# Substitutions in a nanobody against a carboxypeptidase regulatory-like domain

A phenylalanine in one of the target's loops, ringed by nanobody side chains, is the landmark of this site. The target is a carboxypeptidase regulatory-like domain-containing protein from a Planctomycetota bacterium, and the sequence may represent just one domain. Every structure and every effect on binding described here is computed, not measured.

Target sequence: MGLTRRLLWRSTPVLLLLTAVGCGAGTSEDLASVAGRVTCGMKPLAGAVVEFQPLERGGSPSSGTTDENGDYELMYSFDAPGAMVGDHVVRIRTARTDFDDQGNEIQLEERVPAEFNARSTLRRTVEPGDNRFDFDLPLPVD

Starting nanobody: QVQLVESGGGLVQVGGSLRLSCVVSGSVHGVLSMGWYRQAPGKRREMVADITFSGRIKYAGSVKGRFTISRDNAKKTSYLQMNNVKPEDTGVYYCRLQGFEDYWGQGTQVTVSS

The two are predicted to dock like this:
């Protein structure tokens, strides 16, 4: 009984198990879903740009913009959502060139302290599967 | 490094059509939208059209119904189809790639003649 089942399993599924473990090695373009929410003093921070920059040399960043609820989703490239698996430096900013309803250029002010953007030490690890990272930033101004 | 190259500008008659192209070269990651902007002599630069990578499109009121923005992701290219052009469409047209950093092309001249 056990020898027959073990022999059939070993000839087929054991080899598949070894190939599954081996197939996990050396995969390229390991992207994972990243979403979350940005708040400032527990209130949504709308219109912020969030960047995840890999620490690994040669890694490419992913970015997203927060909506009116403070929710964001990262895009890696033109058609690829998510971010590279691994460690990232996270930067968050509100300053940008924007345009009003008439199409005129305006400059939005930075409302995020430099320790969360230009001098960021904020780090997150993106793992395979779905990732959620929320950020509650301190109140920078009244 | 990222570079934006506009093409397709030139002289076009009132009521005519012109198609602008913007090709992005280099590694294009962490991007949020592509857009077209224009500046006429003596005026401030204004938005013409913008398309997010989620597919949302925004037009300036002055071009809505006449201009169409589109994107070919495989070619890393944005297009501006300009139909029924008017003299007020004359100007330098700039391509913009928005990410955490902004990238601008050098611009292409469009001149609408009567």
């Amino acid at each position: 009984m056990g020898l027959t089942r073990r022999l059939l399993w070993r000839s087929t599924p054991v080899l598949l198990l070894l190939t599954a473990v081996g197939c996990g090695a050396g995969t390229s373009e390991d992207l994972a879903s990243v979403a979350g929410r940005v708040t400032c003093g527990m209130k949504p921070l709308a219109g912020a740009v969030v960047e995840f920059q890999p620490l690994e040399r040669g890694g490419s960043p992913s970015s997203g913009t927060t909506d009116e609820n403070g929710d964001y989703e990262l895009m890696y490239s033109f058609d690829a959502p998510g971010a590279m698996v691994g460690d990232h430096v996270v930067r968050i900013r509100t300053a940008r060139t924007d345009f009003d309803d008439q199409g005129n250029e305006i400059q939005l002010e930075e409302r995020v302290p430099a320790e969360f953007n230009a001098r960021s030490t904020l780090r997150r690890t993106v793992e395979p599967g779905d990732n959620r990272f929320d950020f509650d930033l301190p109140l920078p101004v009244d | 490094q990222v570079q934006l190259v506009e093409s397709g500008g030139g002289l076009v008659q009132v009521g005519g059509s012109l198609r602008l192209s913007c090709v992005v070269s280099g590694s294009v990651h962490g991007v949020l939208s592509m857009g077209w902007y224009r500046q006429a002599p003596g005026k401030r630069r204004e938005m013409v059209a913008d398309i997010t990578f989620s597919g949302r499109i925004k037009y300036a009121g002055s071009v809505k119904g006449r201009f169409t923005i589109s994107r070919d992701n495989a070619k890393k290219t944005s297009y501006l189809q300009m139909n029924n052009v008017k003299p007020e469409d004359t100007g330098v047209y700039y391509c913009r790639l928005q990410g955490f950093e902004d990238y601008w092309g050098q611009g292409t001249q469009v001149t609408v003649s009567s």

Numbering is sequential along each chain, without an antibody scheme. The landmark is target Phe78, touched by binder residues from CDR1, CDR2 and the framework. Binder Phe100, in CDR3, lies on the target's strands, while the framework reaches target Phe99, Gly103 and Glu105. Each design is compared with the parent, meaning the best design so far.

## G30R+F100I

G30R+F100I is predicted to bind worse. In CDR1, binder Gly30 makes backbone hydrogen bonds with target Pro61, Tyr76 and Ser63; arginine trades these for a salt bridge to Glu51 and a hydrogen bond to Gln53. Binder Phe100 packs against target Val49, Glu51, Arg91 and Arg93, whereas isoleucine finds no steady contact. The pose shifts, and either substitution could be responsible.

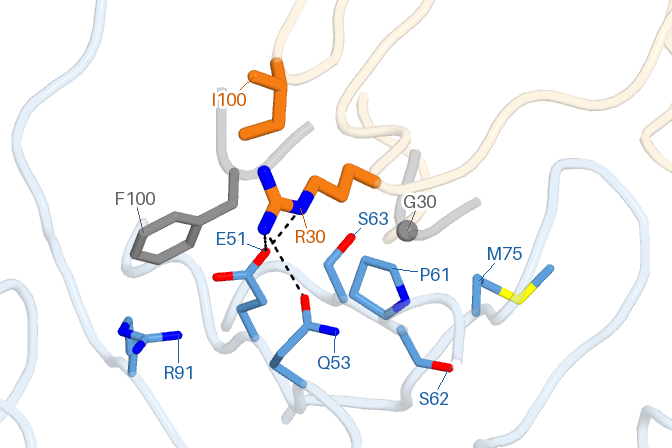
G30R+F100I near target Glu51, Pro61 and Arg91, with old side chains gray, new ones orange and target residues blue. Dashes in these pictures mark polar contacts in a single prediction; a bond that most other predictions lack is treated as absent in the text.

## V28F+S33K

V28F+S33K is superior by the score and becomes the parent. Binder position 28, in CDR1, still packs against target Phe78, now ring against ring, which may bury more nonpolar surface. Neither serine nor lysine at binder position 33 makes steady contact. Binder Arg45 also gains a backbone hydrogen bond with target Glu105. The aromatic pairing is an attractive explanation, but it is not tested alone.

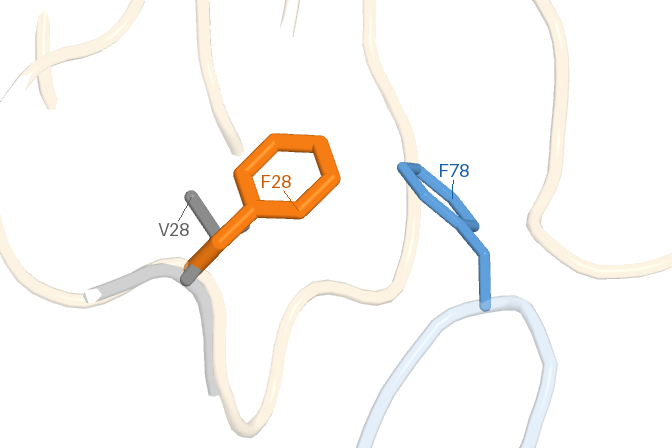
V28F beside target Phe78.

## H29G+G99K

H29G+G99K is predicted to strengthen binding, and both substitutions carry forward. Binder His29 hydrogen-bonds to target Ser60 and packs against Tyr76, contacts that glycine reduces to a graze. In CDR3, position 99 only brushes target Val49 before and after. Binder Arg71 gains a salt bridge to target Asp79, while binder Glu101 loses one to Arg91. Glycine might let CDR1 settle more comfortably, but the contacts give no clear explanation.

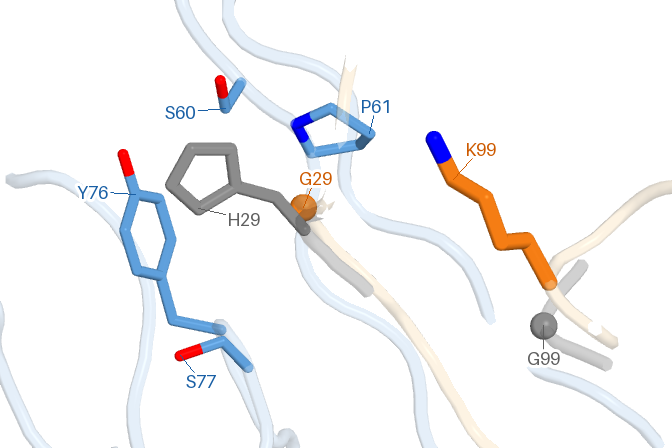
H29G+G99K with target Ser60, Pro61 and Tyr76.

## F100W+E101W

F100W+E101W leaves predicted binding about the same, so the parent stays. Tryptophan at binder position 100 keeps phenylalanine's contacts with target Val49, Glu51, Arg91, Ile92 and Arg93, including the backbone hydrogen bond to Arg93. Binder position 101 is peripheral with either side chain. The patch seems to accept a larger ring without rewarding it.

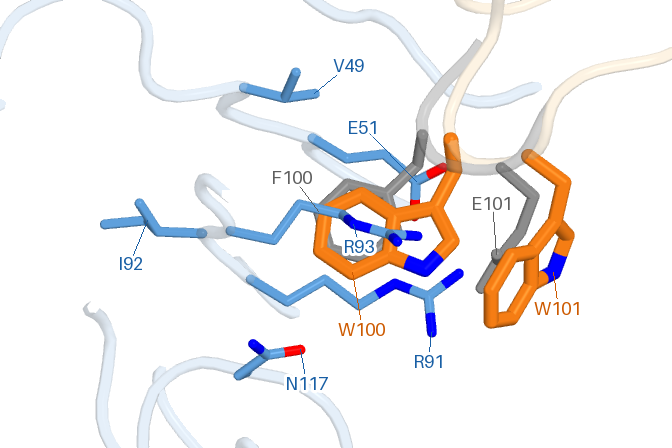
F100W+E101W by target Val49, Glu51, Arg91 and Arg93.

## G30D

G30D is predicted to weaken binding. Binder Asp30 hydrogen-bonds to target Ser63 but loses glycine's backbone bonds with Pro61 and Tyr76, and brings a negative charge close to target Glu51. The bridge from binder Arg71 to target Asp79 also goes. Repulsion may contribute, though arginine here lost the same backbone bonds, suggesting that a side chain itself gets in the way.

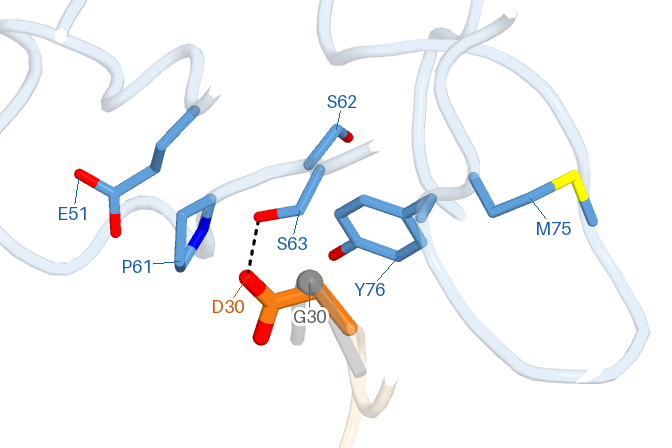
G30D among target Glu51, Pro61, Ser63 and Tyr76.

## G30I+E101D

G30I+E101D is far inferior by the score. Binder Ile30 packs against target Ser63 and Met75 but makes none of glycine's hydrogen bonds. Binder Asp101 forms a salt bridge with target Arg93, where glutamate made only glancing contact. The new contacts apparently cannot repay the lost backbone pairing, although the two substitutions are not separated.

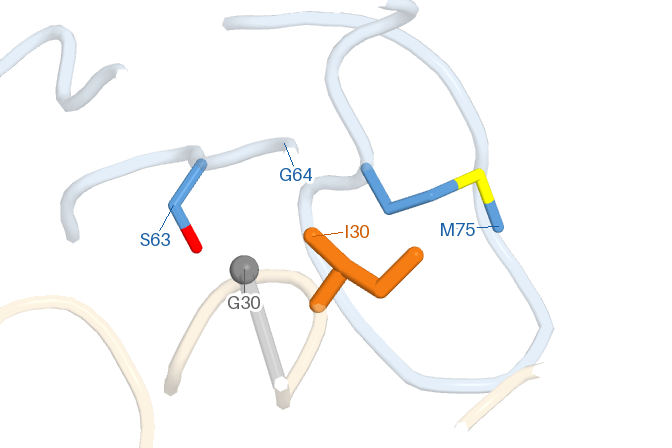
G30I near target Ser63 and Met75, with the old binder laid onto the new pose.

## G29L+F100Q

G29L+F100Q is predicted to bind far worse. No reliable pose emerges, so there are no new contacts to read. Leucine adds bulk where binder Gly29 skims target Ser60, Pro61 and Tyr76, and glutamine replaces the well-packed ring of binder Phe100 with a flexible polar group. Either could unsettle the interface.

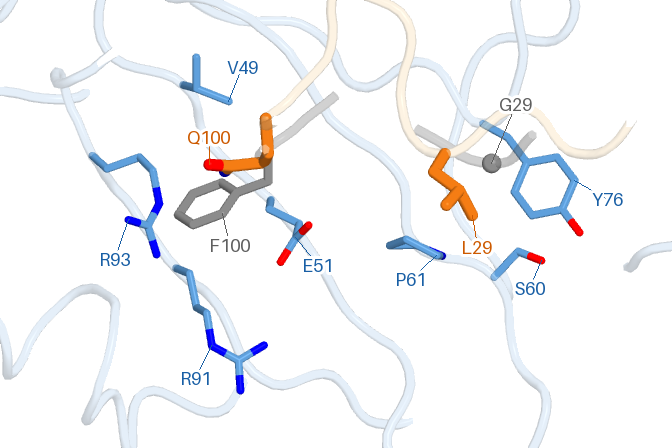
G29L+F100Q with target Ser60, Tyr76, Val49 and Arg93.

## F100D

F100D on its own is predicted to weaken binding greatly, and the complex cannot be placed with confidence. The parent's ring at binder position 100 covers target Val49, Ile92 and the side chains of Glu51, Arg91 and Arg93. Two arginines might seem to invite an acid, but their long chains and flat guanidinium groups also suit aromatic packing. Aspartate probably offers too little surface.

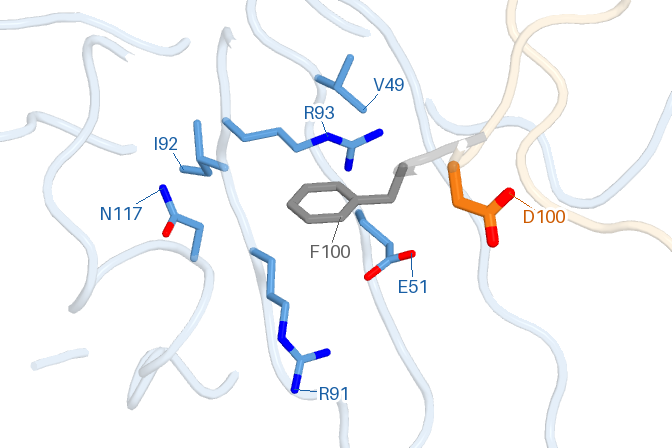
F100D by target Val49, Glu51, Arg91 and Arg93.

## G29N+G30R

G29N+G30R scores as far inferior, with no dependable pose. Both neighboring CDR1 glycines gain side chains. In the parent, binder Gly29 hardly meets the target, while Gly30 bonds to target Pro61, Tyr76 and Ser63. Disrupting that close approach is a plausible cause, though asparagine's share is unknown.

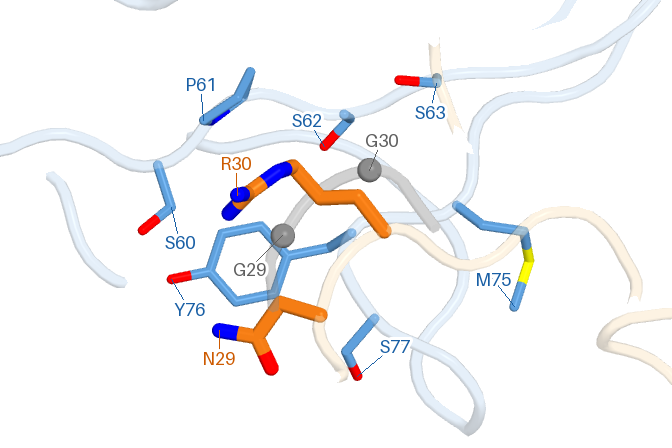
G29N+G30R near target Ser60, Pro61, Ser63 and Tyr76.

## L32Y+R96V

L32Y+R96V is predicted to bind much worse, and its pose is uncertain. In the parent, binder Leu32 of CDR1 rests on target Val49, Ser63 and Gly64, and binder Arg96 of CDR3 hydrogen-bonds to the backbone of target Thr97. Tyrosine may crowd the first spot, and valine's side chain cannot donate a hydrogen bond at the second.

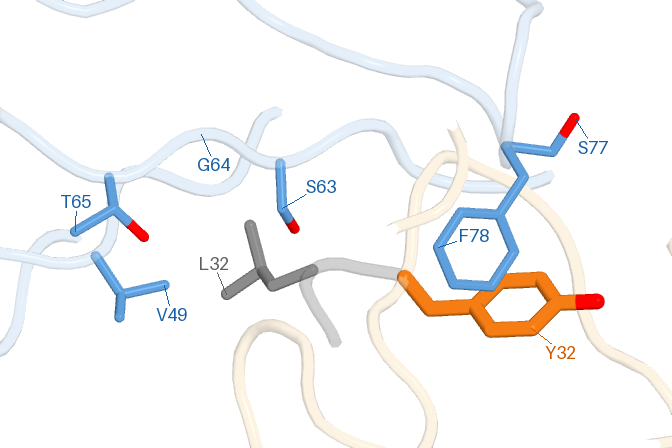
L32Y near target Val49, Ser63 and Gly64, with the variant laid onto the earlier design's pose.

## G30Q+D102E

G30Q+D102E is predicted to weaken binding sharply. Binder Gln30 keeps a backbone bond to target Ser63 but pairs with Met75 in place of Pro61 and Tyr76. In CDR3, Glu102 reaches further than aspartate, packing against target Arg96 and hydrogen-bonding to Thr97. Meanwhile binder Met34 leaves target Phe78, and binder Arg71 loses Asp79. Displacement around CDR1 likely outweighs the added contacts.

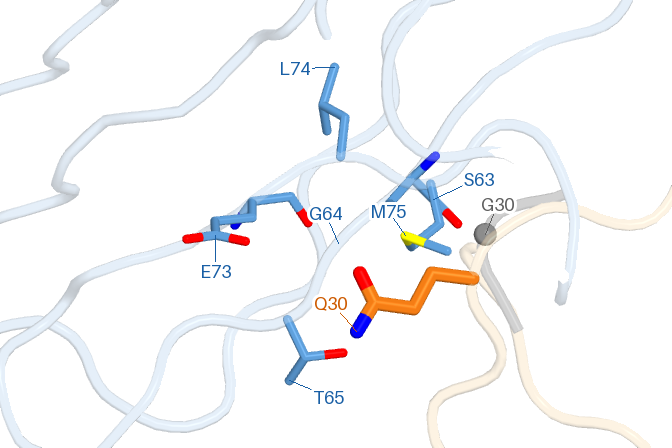
G30Q near target Ser63 and Met75, with the old binder laid onto the new pose.

## G29H+F100P

G29H+F100P is far inferior by the score. Binder His29 recovers its contacts with target Ser60 and Tyr76. Binder Pro100 touches only target Val49 and Glu51, losing the packing on Arg91, Ile92 and Arg93 and the backbone bond to Arg93. Proline is a likely culprit, but the design also reverses part of an earlier favorable pair.

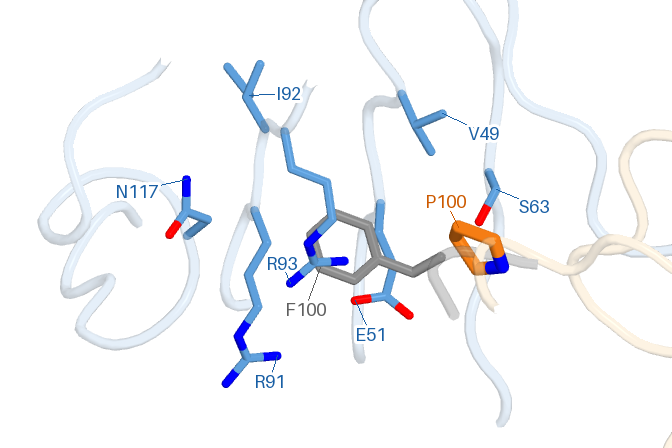
F100P with target Val49, Glu51, Arg91 and Arg93.

## L32F+F100Y

L32F+F100Y is predicted to bind worse. Binder Phe32 keeps leucine's partners and adds target Thr65 and Met75. Binder Tyr100 retains most of phenylalanine's contacts but loses target Ile92, and binder Arg71 again parts from target Asp79. The larger side chains may disturb the fit; touching more residues need not mean fitting better.

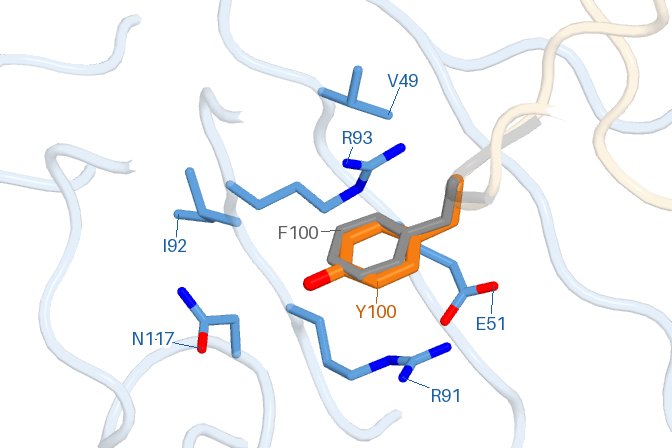
F100Y by target Val49, Arg91, Ile92 and Arg93.

## F53G

F53G is predicted to bind better and becomes the parent. In CDR2, binder Phe53 packs against target Met75 and Phe78. Glycine gives up that packing and forms a backbone-to-backbone hydrogen bond with target Asp79. Removing the ring probably lets the two loops draw together.

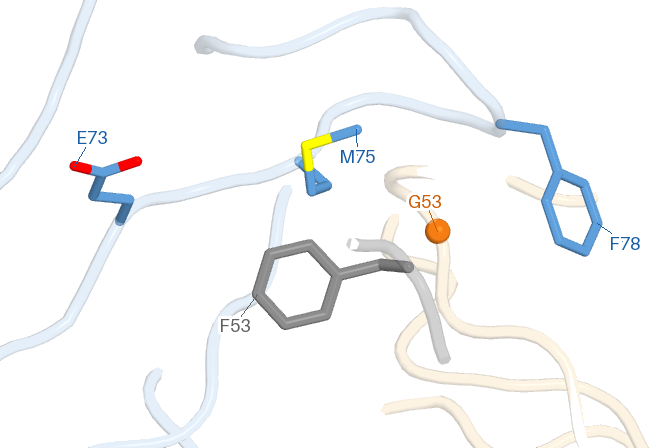
F53G near target Met75 and Phe78.

## S54Q+K99D

S54Q+K99D is inferior by the score. Binder Ser54, in CDR2, grazes target Met75 and Asp79, while glutamine makes no steady contact. Binder Asp99 brushes target Val49 and Ser63, where lysine had no lasting partner. The clearer change is indirect: binder Gly30 loses its backbone bonds with target Pro61 and Tyr76. The contacts do not reveal which substitution causes this.

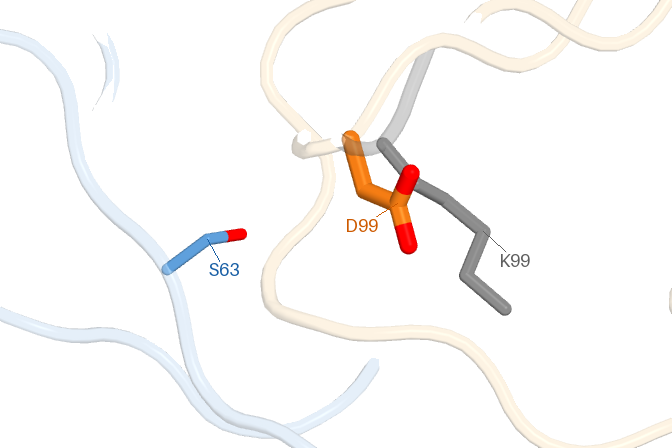
K99D near target Ser63.

## The resulting design

The best design carries V28F+H29G+S33K+F53G+G99K. It is predicted to bind far better than the starting nanobody, with a confidently modelled interface.

Final sequence: QVQLVESGGGLVQVGGSLRLSCVVSGSFGGVLKMGWYRQAPGKRREMVADITGSGRIKYAGSVKGRFTISRDNAKKTSYLQMNNVKPEDTGVYYCRLQKFEDYWGQGTQVTVSS

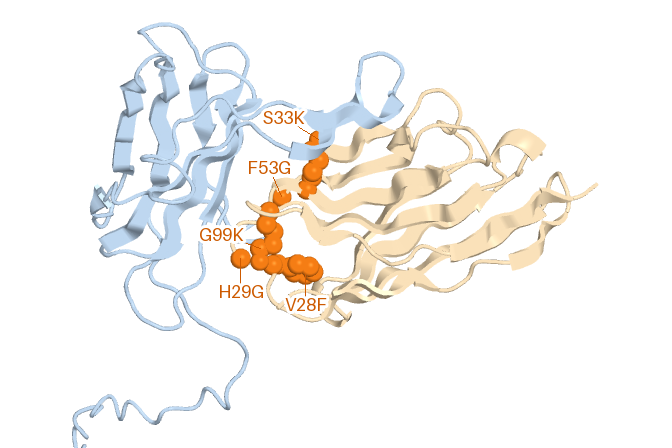
The whole final complex, with the target pale blue, the binder pale orange and side chains that differ from the start as orange spheres.

## What this target wants

The predictions favor close backbone contact and well-placed aromatic rings. Binder position 30 should stay glycine, pairing with target Pro61, Tyr76 and Ser63; every design with a side chain there scores worse. Glycine at binder position 53 allows a similar backbone bond with target Asp79. Binder position 100 wants an aromatic ring over target Val49, Glu51, Arg91, Ile92 and Arg93: phenylalanine serves, and tryptophan appears tolerated.

Target Phe78 is surrounded by binder Phe28, Val31, Met34 and Arg71, the last also bridging to target Asp79. In the framework, binder Tyr37 and Met47 pack against target Phe99, and binder Arg45 pairs with target Glu105, though no substitution tests these positions. Gly29, Leu32 and Arg96 of the binder are worth keeping, on evidence from paired substitutions only.

The predictions argue against nonaromatic residues at position 100, more tentatively against bulky rings at 32, and against trading CDR1's backbone hydrogen bonds for a new salt bridge or extra packing.